Interviewer: The target is an SRPBCC domain-containing protein from Actinomycetota: MTRESITHEIHVDASPEIVFDVITSPEHILEWWNGAETGLSATPGQVTEIAWGRESPEPHVETLTVVDADPHRLFSFRWVADGGAPATAENSLLATFELVPTGSGTTIRFSETGYQGKDWSVEELEATYASHEEGWARFVPSVADYAGRLATAS

The starting design is a 94-residue minibinder: MKKKKSSSLFALFYLTIVKLFFKFKKEELGEEVPRVSSSGPTEEGAAEVLALMKKILEKYRKNKGKGKTEKKKERFVRVLMRNFKLQYYFWLNS

How does it sit?

Designer: Its third helix runs from target Asp119 and Glu124, past Ser131, to Trp52 and Phe139. Its first helix rests against target Ala127, Ala130 and Glu134. These structures, like every effect on binding, come from computation rather than experiment.

Interviewer: In which direction do the binder mutations Phe13 to Met, Asn83 to Thr and Tyr89 to Phe push predicted binding?

Designer: Downward. Met13 keeps similar contacts, but Thr83 loses hydrogen bonds to target Thr128 and Ser131, and Phe89 those to target Ser56 and Glu58. Either loss could contribute.

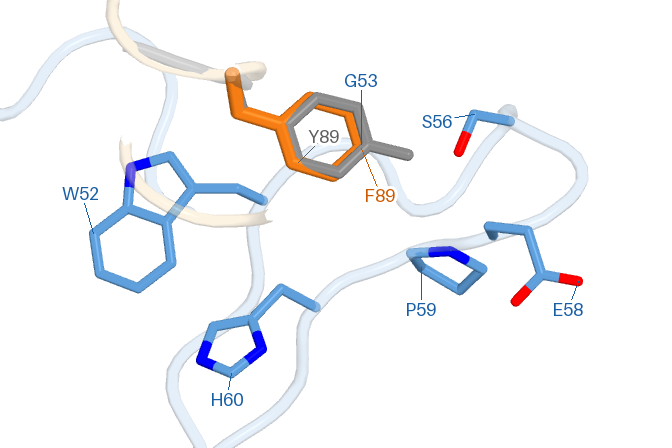
Tyr89 to Phe near target Trp52, Ser56 and His60, with the old side chain gray, the new orange and target residues blue. The close-ups each come from a single predicted structure, whose polar contacts are dashed; only those that persist from model to model count as bonds in the text.

Interviewer: Verdict on Phe13 to Leu, Arg82 to His and Tyr89 to Leu?

Designer: Neutral, by prediction. His82 hydrogen-bonds to target His60, Glu62 and His132, perhaps replacing arginine's salt bridge. Leu13 packs less and Leu89 hardly reaches the target, suggesting the tyrosine's many contacts are dispensable.

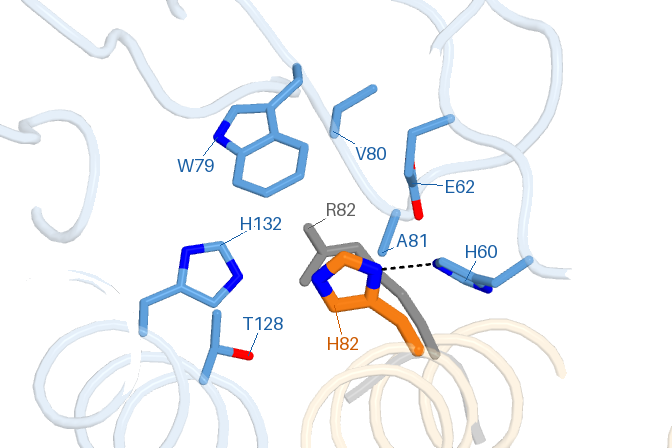
Arg82 to His with target His60, Glu62 and His132.

Interviewer: Is the Lys72 to His mutant a weaker or stronger partner?

Designer: Weaker, the prediction says. Lysine on the third helix forms a salt bridge with target Asp119. Histidine, shorter and mostly uncharged, makes no lasting contact.

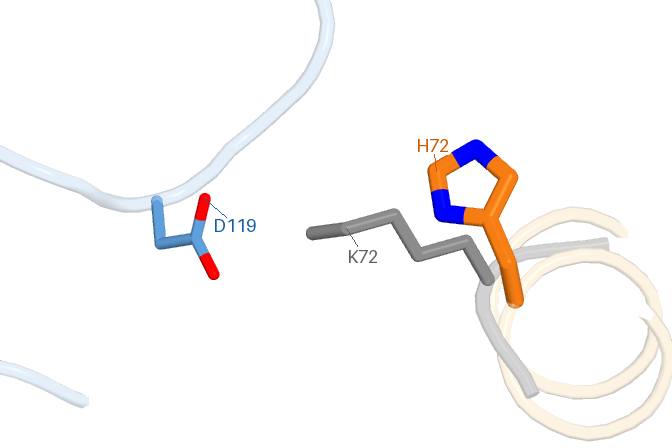
Lys72 to His with target Asp119.

Interviewer: Do Ile17 to Val, Tyr89 to His and Phe90 to Glu improve binding, or are they a liability?

Designer: Together, a predicted liability. Val17 no longer reaches target Ala127, and His89 keeps only some of tyrosine's contacts. Glu90 gives up packing on target Trp33 and Trp52 and brings negative charge near target Glu134, probably a poor exchange.

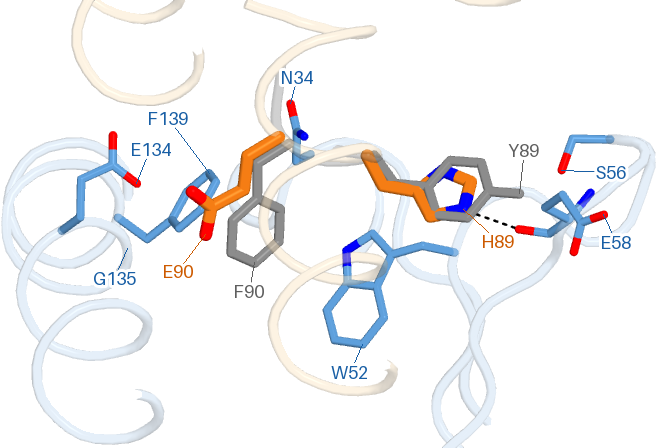
Tyr89 to His and Phe90 to Glu with target Trp52, Glu134 and Phe139.

Interviewer: Is the Tyr89 to Asp mutant predicted to bind more strongly?

Designer: Yes, and it becomes the current lead. Aspartate abandons target Trp52 and the stretch from Gly53 to His60, only grazing Asn34. Meanwhile binder Leu20 gains packing on target Glu123, Glu126 and Ala127. Removing the ring may let the first helix settle better.

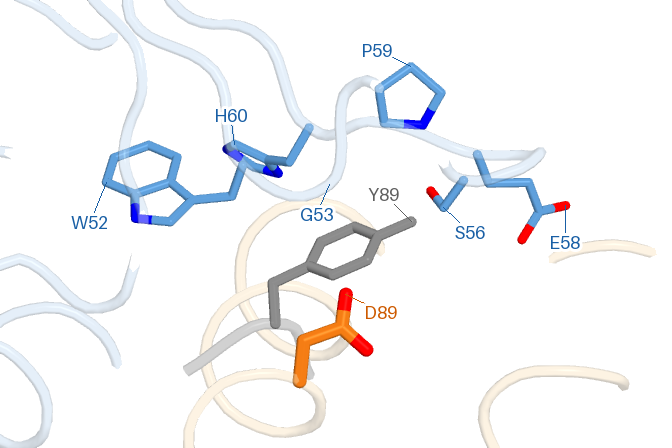
Tyr89 to Asp with target Trp52, Ser56, Glu58 and His60.

Interviewer: Which way does Leu86 to Thr push predicted binding?

Designer: Sharply downward, with no reliable placement for the binder. Leucine packs against target Trp52 and His60. A shorter, polar threonine probably covers those rings poorly and supports the helix less well.

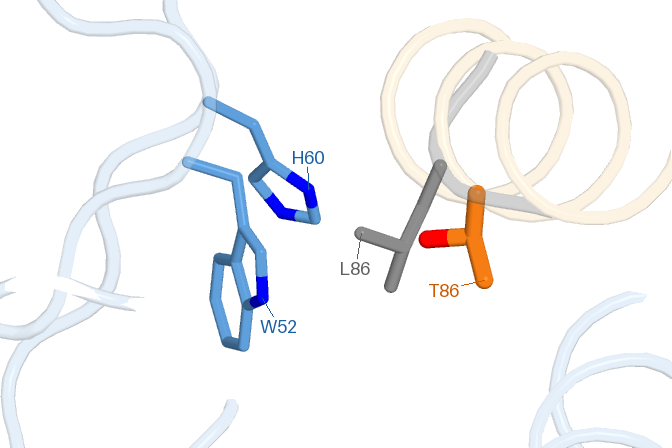
Leu86 to Thr with target Trp52 and His60.

Interviewer: Verdict on Leu12 to Lys, Arg75 to Lys and Phe76 to Leu?

Designer: Predicted beneficial, so all three join Asp89 in the current lead. Lys75 keeps the salt bridge to target Glu124 and trades one with Asp82 for a hydrogen bond to the Asp119 backbone. Leu76 packs on target Glu123 and Glu124 as phenylalanine does, while position 12 makes no stable contact either way. The credit can't be divided.

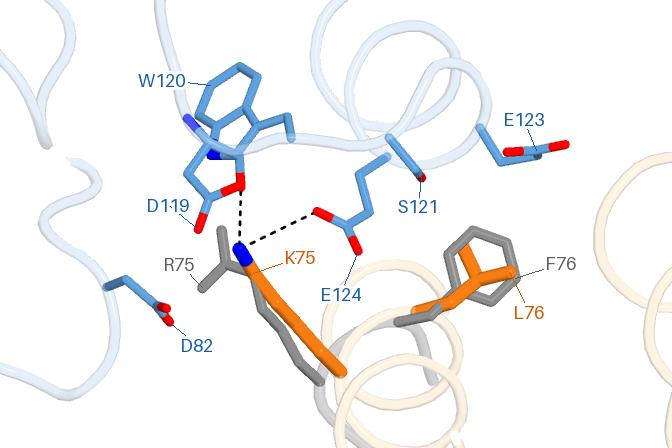
Arg75 to Lys and Phe76 to Leu with target Asp82, Asp119, Glu123 and Glu124.

Interviewer: With Lys75 to Asn, Leu76 to His and Val79 to Arg, is the binder weaker or stronger?

Designer: Much weaker in the model, and it shifts position. Asn75 loses the salt bridge to target Glu124. Arg79 supplies one and His76 hydrogen-bonds there, but binder Phe13 leaves target Ala130 and Ser131. New polar contacts apparently don't compensate for the disturbed packing.

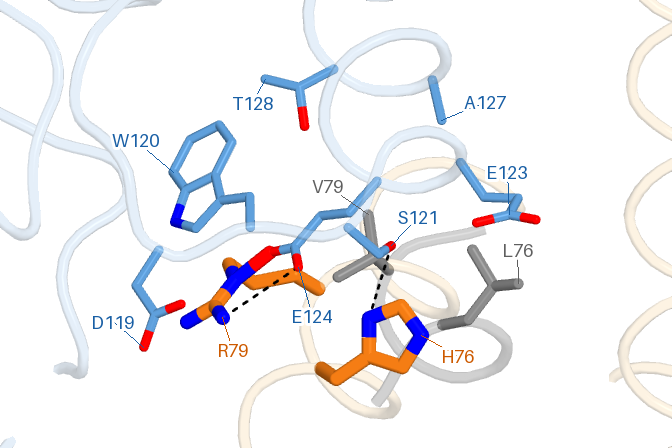
Val79 to Arg and Leu76 to His with target Trp120, Ser121 and Glu124.

Interviewer: Are Leu20 to Lys, Glu32 to Asp and Leu76 to Phe an improvement or a liability?

Designer: A liability, as modelled. Lys20 forms salt bridges with target Glu123 and Glu126 but stops packing on Glu123 and Ala127. Phe76 loses target Glu124, and loop position 32 stays off the interface. This acidic patch may reward nonpolar packing more than added charge.

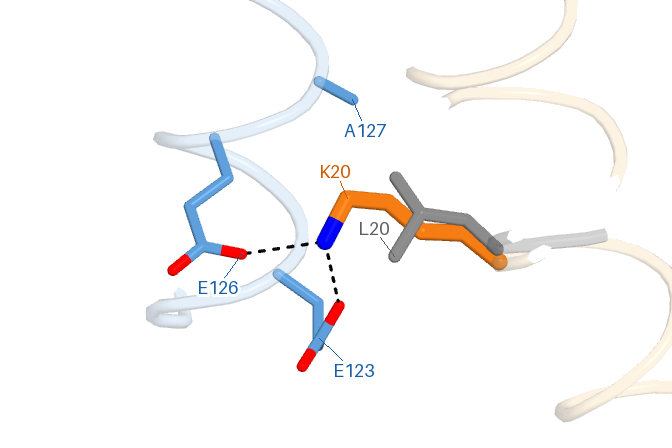
Leu20 to Lys with target Glu123, Glu126 and Ala127.

Interviewer: Is Thr69 to Lys expected to strengthen binding?

Designer: No, it appears comparable, and the current lead stays. Neither side chain at this third-helix position holds a contact with the target.

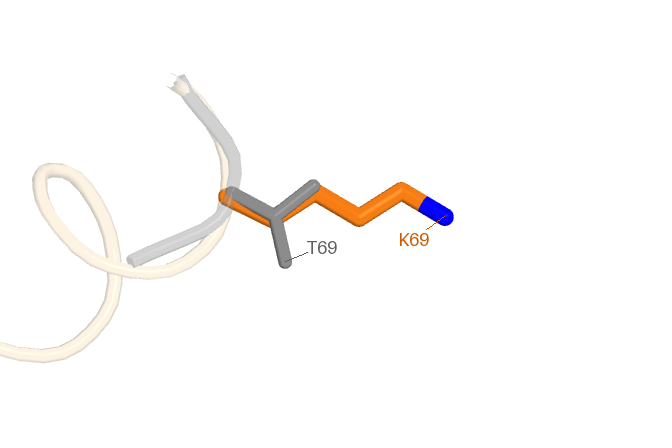
Thr69 to Lys, with no target residue near enough to draw.

Interviewer: Where does Asp89 to Phe send predicted binding?

Designer: Downward. The ring restores packing on target Trp52, Gly53, Ser56, Pro59 and His60, but binder Leu9 and Thr16 lose target Ala137 and Ala130 respectively. Again, a ring here seems to cost first-helix contact.

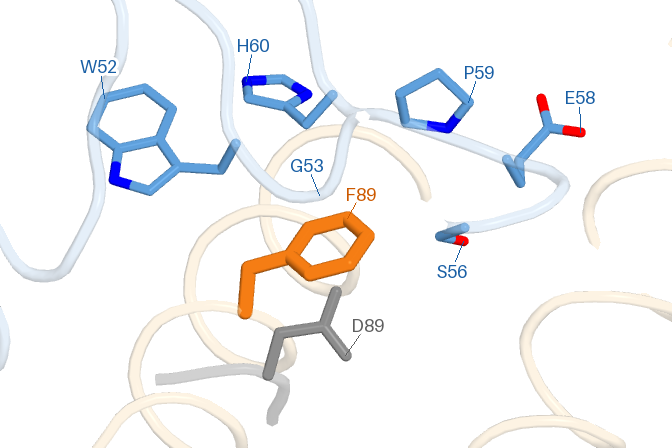
Asp89 to Phe with target Trp52, Ser56, Pro59 and His60.

Interviewer: Verdict on Arg82 to Gln, Asn83 to Asp and Leu86 to Phe?

Designer: Strongly detrimental by prediction, with the binder repositioned. Gln82 lacks the salt bridge to target Glu62, and Phe86 leaves target Trp52 and His60 for Asn34. Asp83 still hydrogen-bonds to target Ser131 but adds negative charge against an acidic protein. Any of them could contribute.

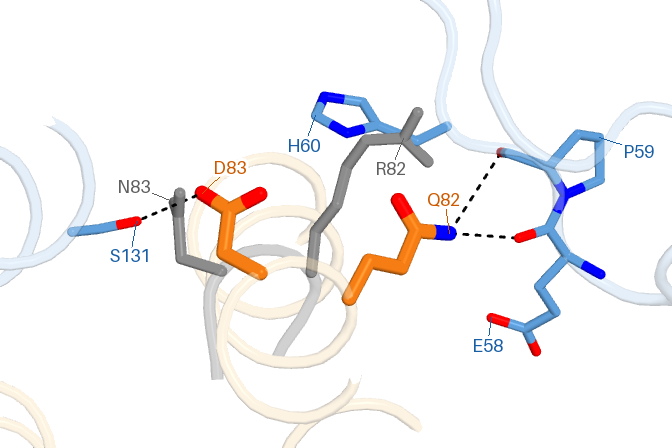
Arg82 to Gln and Asn83 to Asp with target Glu58, His60 and Ser131, the old binder laid onto the new pose.

Interviewer: Does Asn83 to Leu make a weaker or stronger partner?

Designer: A weaker one, as computed. Leucine packs on target Ala127, Thr128 and Ser131 but cannot make asparagine's hydrogen bond to Ser131. Covering that hydroxyl without pairing it is probably costly.

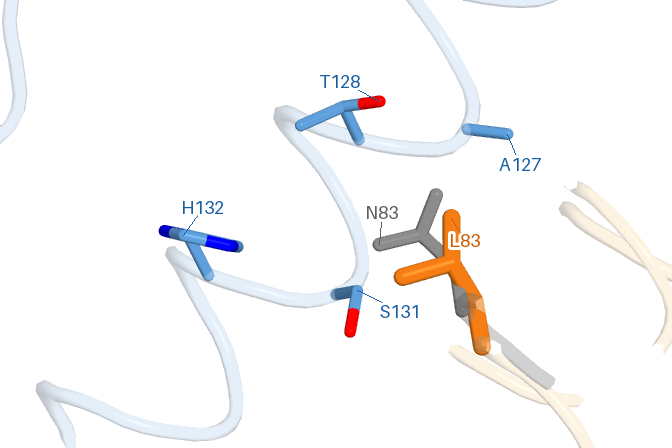
Asn83 to Leu with target Ala127, Thr128 and Ser131.

Interviewer: Do Val79 to Ile, Lys85 to Arg and Ser94 to Gly help or hurt?

Designer: They are predicted to hurt. Ile79 still packs on target Glu124, Arg85 swaps a backbone hydrogen bond with target Glu58 for a salt bridge, and position 94 remains marginal. Binder Phe90 loses its backbone bond to target Arg138, but the contacts offer no clear explanation.

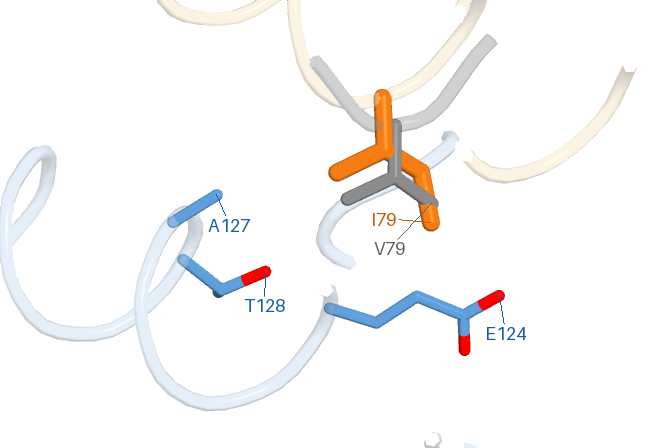
Val79 to Ile with target Glu124, Ala127 and Thr128.

Interviewer: Is the mutant with Leu9 to Met, Arg82 to Pro and Asn93 to Gln predicted to bind more strongly?

Designer: No, far more weakly, and it moves on the target. Pro82 loses the bonds to target Val61 and Glu62, and proline tends to disrupt helices, making it the main suspect. Met9 also trades target Ala137 for Glu133, while Gln93 loses only faint contacts.

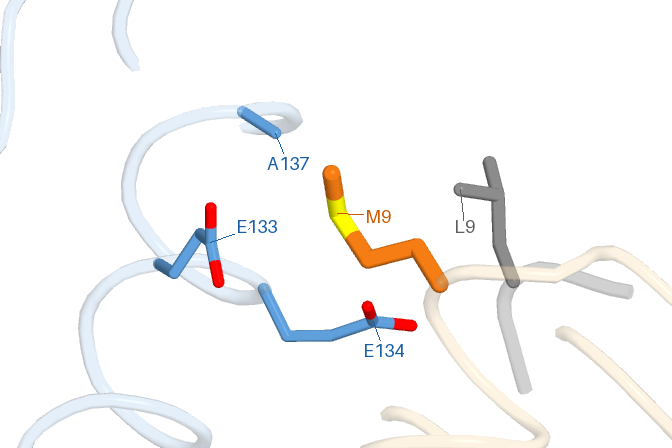
Leu9 to Met with target Glu133, Glu134 and Ala137, the old binder laid onto the new pose.

Interviewer: In which direction do Phe13 to Leu, Leu20 to Ala and Arg82 to Ala push predicted binding?

Designer: Downward. Leu13 loses target Glu134, Ala20 loses target Glu126 and Ala127, and Ala82 merely brushes target His60, with no bond to Glu62. All three shrink, probably leaving too little contact.

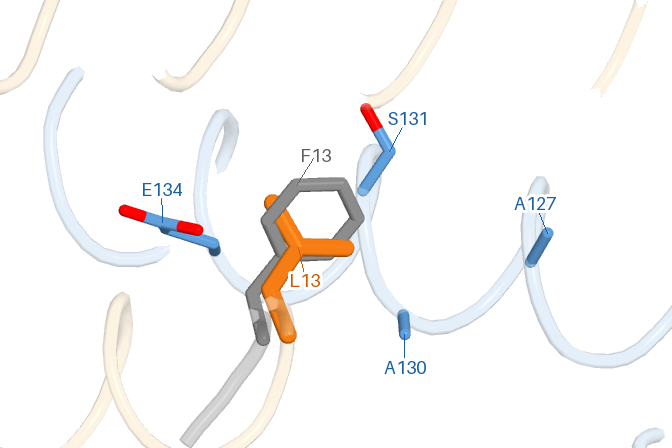
Phe13 to Leu with target Ala130, Ser131 and Glu134.

Interviewer: Which design is best overall?

Designer: The one carrying Leu12 to Lys, Arg75 to Lys, Phe76 to Leu and Tyr89 to Asp. It has a confidently modelled interface and is predicted to bind far better than the start: MKKKKSSSLFAKFYLTIVKLFFKFKKEELGEEVPRVSSSGPTEEGAAEVLALMKKILEKYRKNKGKGKTEKKKEKLVRVLMRNFKLQYDFWLNS

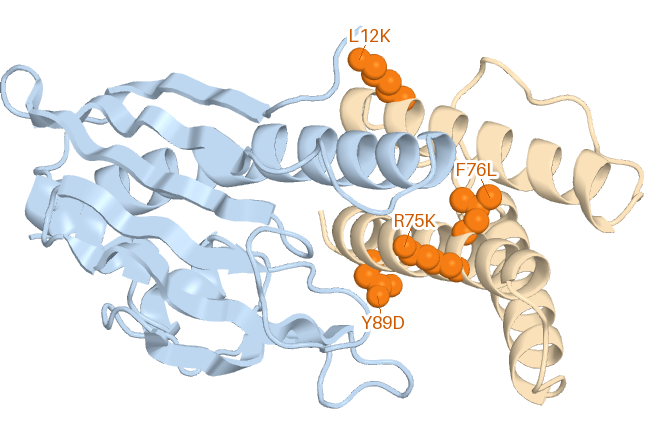
The final complex, target pale blue and binder pale orange, with changed side chains as orange spheres.

Interviewer: What does this target want from a binder?

Designer: The predictions favor nonpolar packing with well-placed polar partners. Binder Leu9, Phe13, Ile17, Leu20 and Leu76 cover the target helix from Glu123 to Ala137, while binder Leu86 and Phe90 meet target Trp52. Position 83 suits asparagine, hydrogen-bonding to target Ser131. Position 82 suits a side chain that bonds to target Glu62, and 75 a positive charge beside target Glu124. Lysine beats histidine at 72, at least in the starting design.

They disfavor an aromatic ring at 89, threonine at 86 and leucine at 83. Less certainly, since these come in combinations, they disfavor proline at 82 and charges replacing the nonpolar residues at 20, 79 and 90.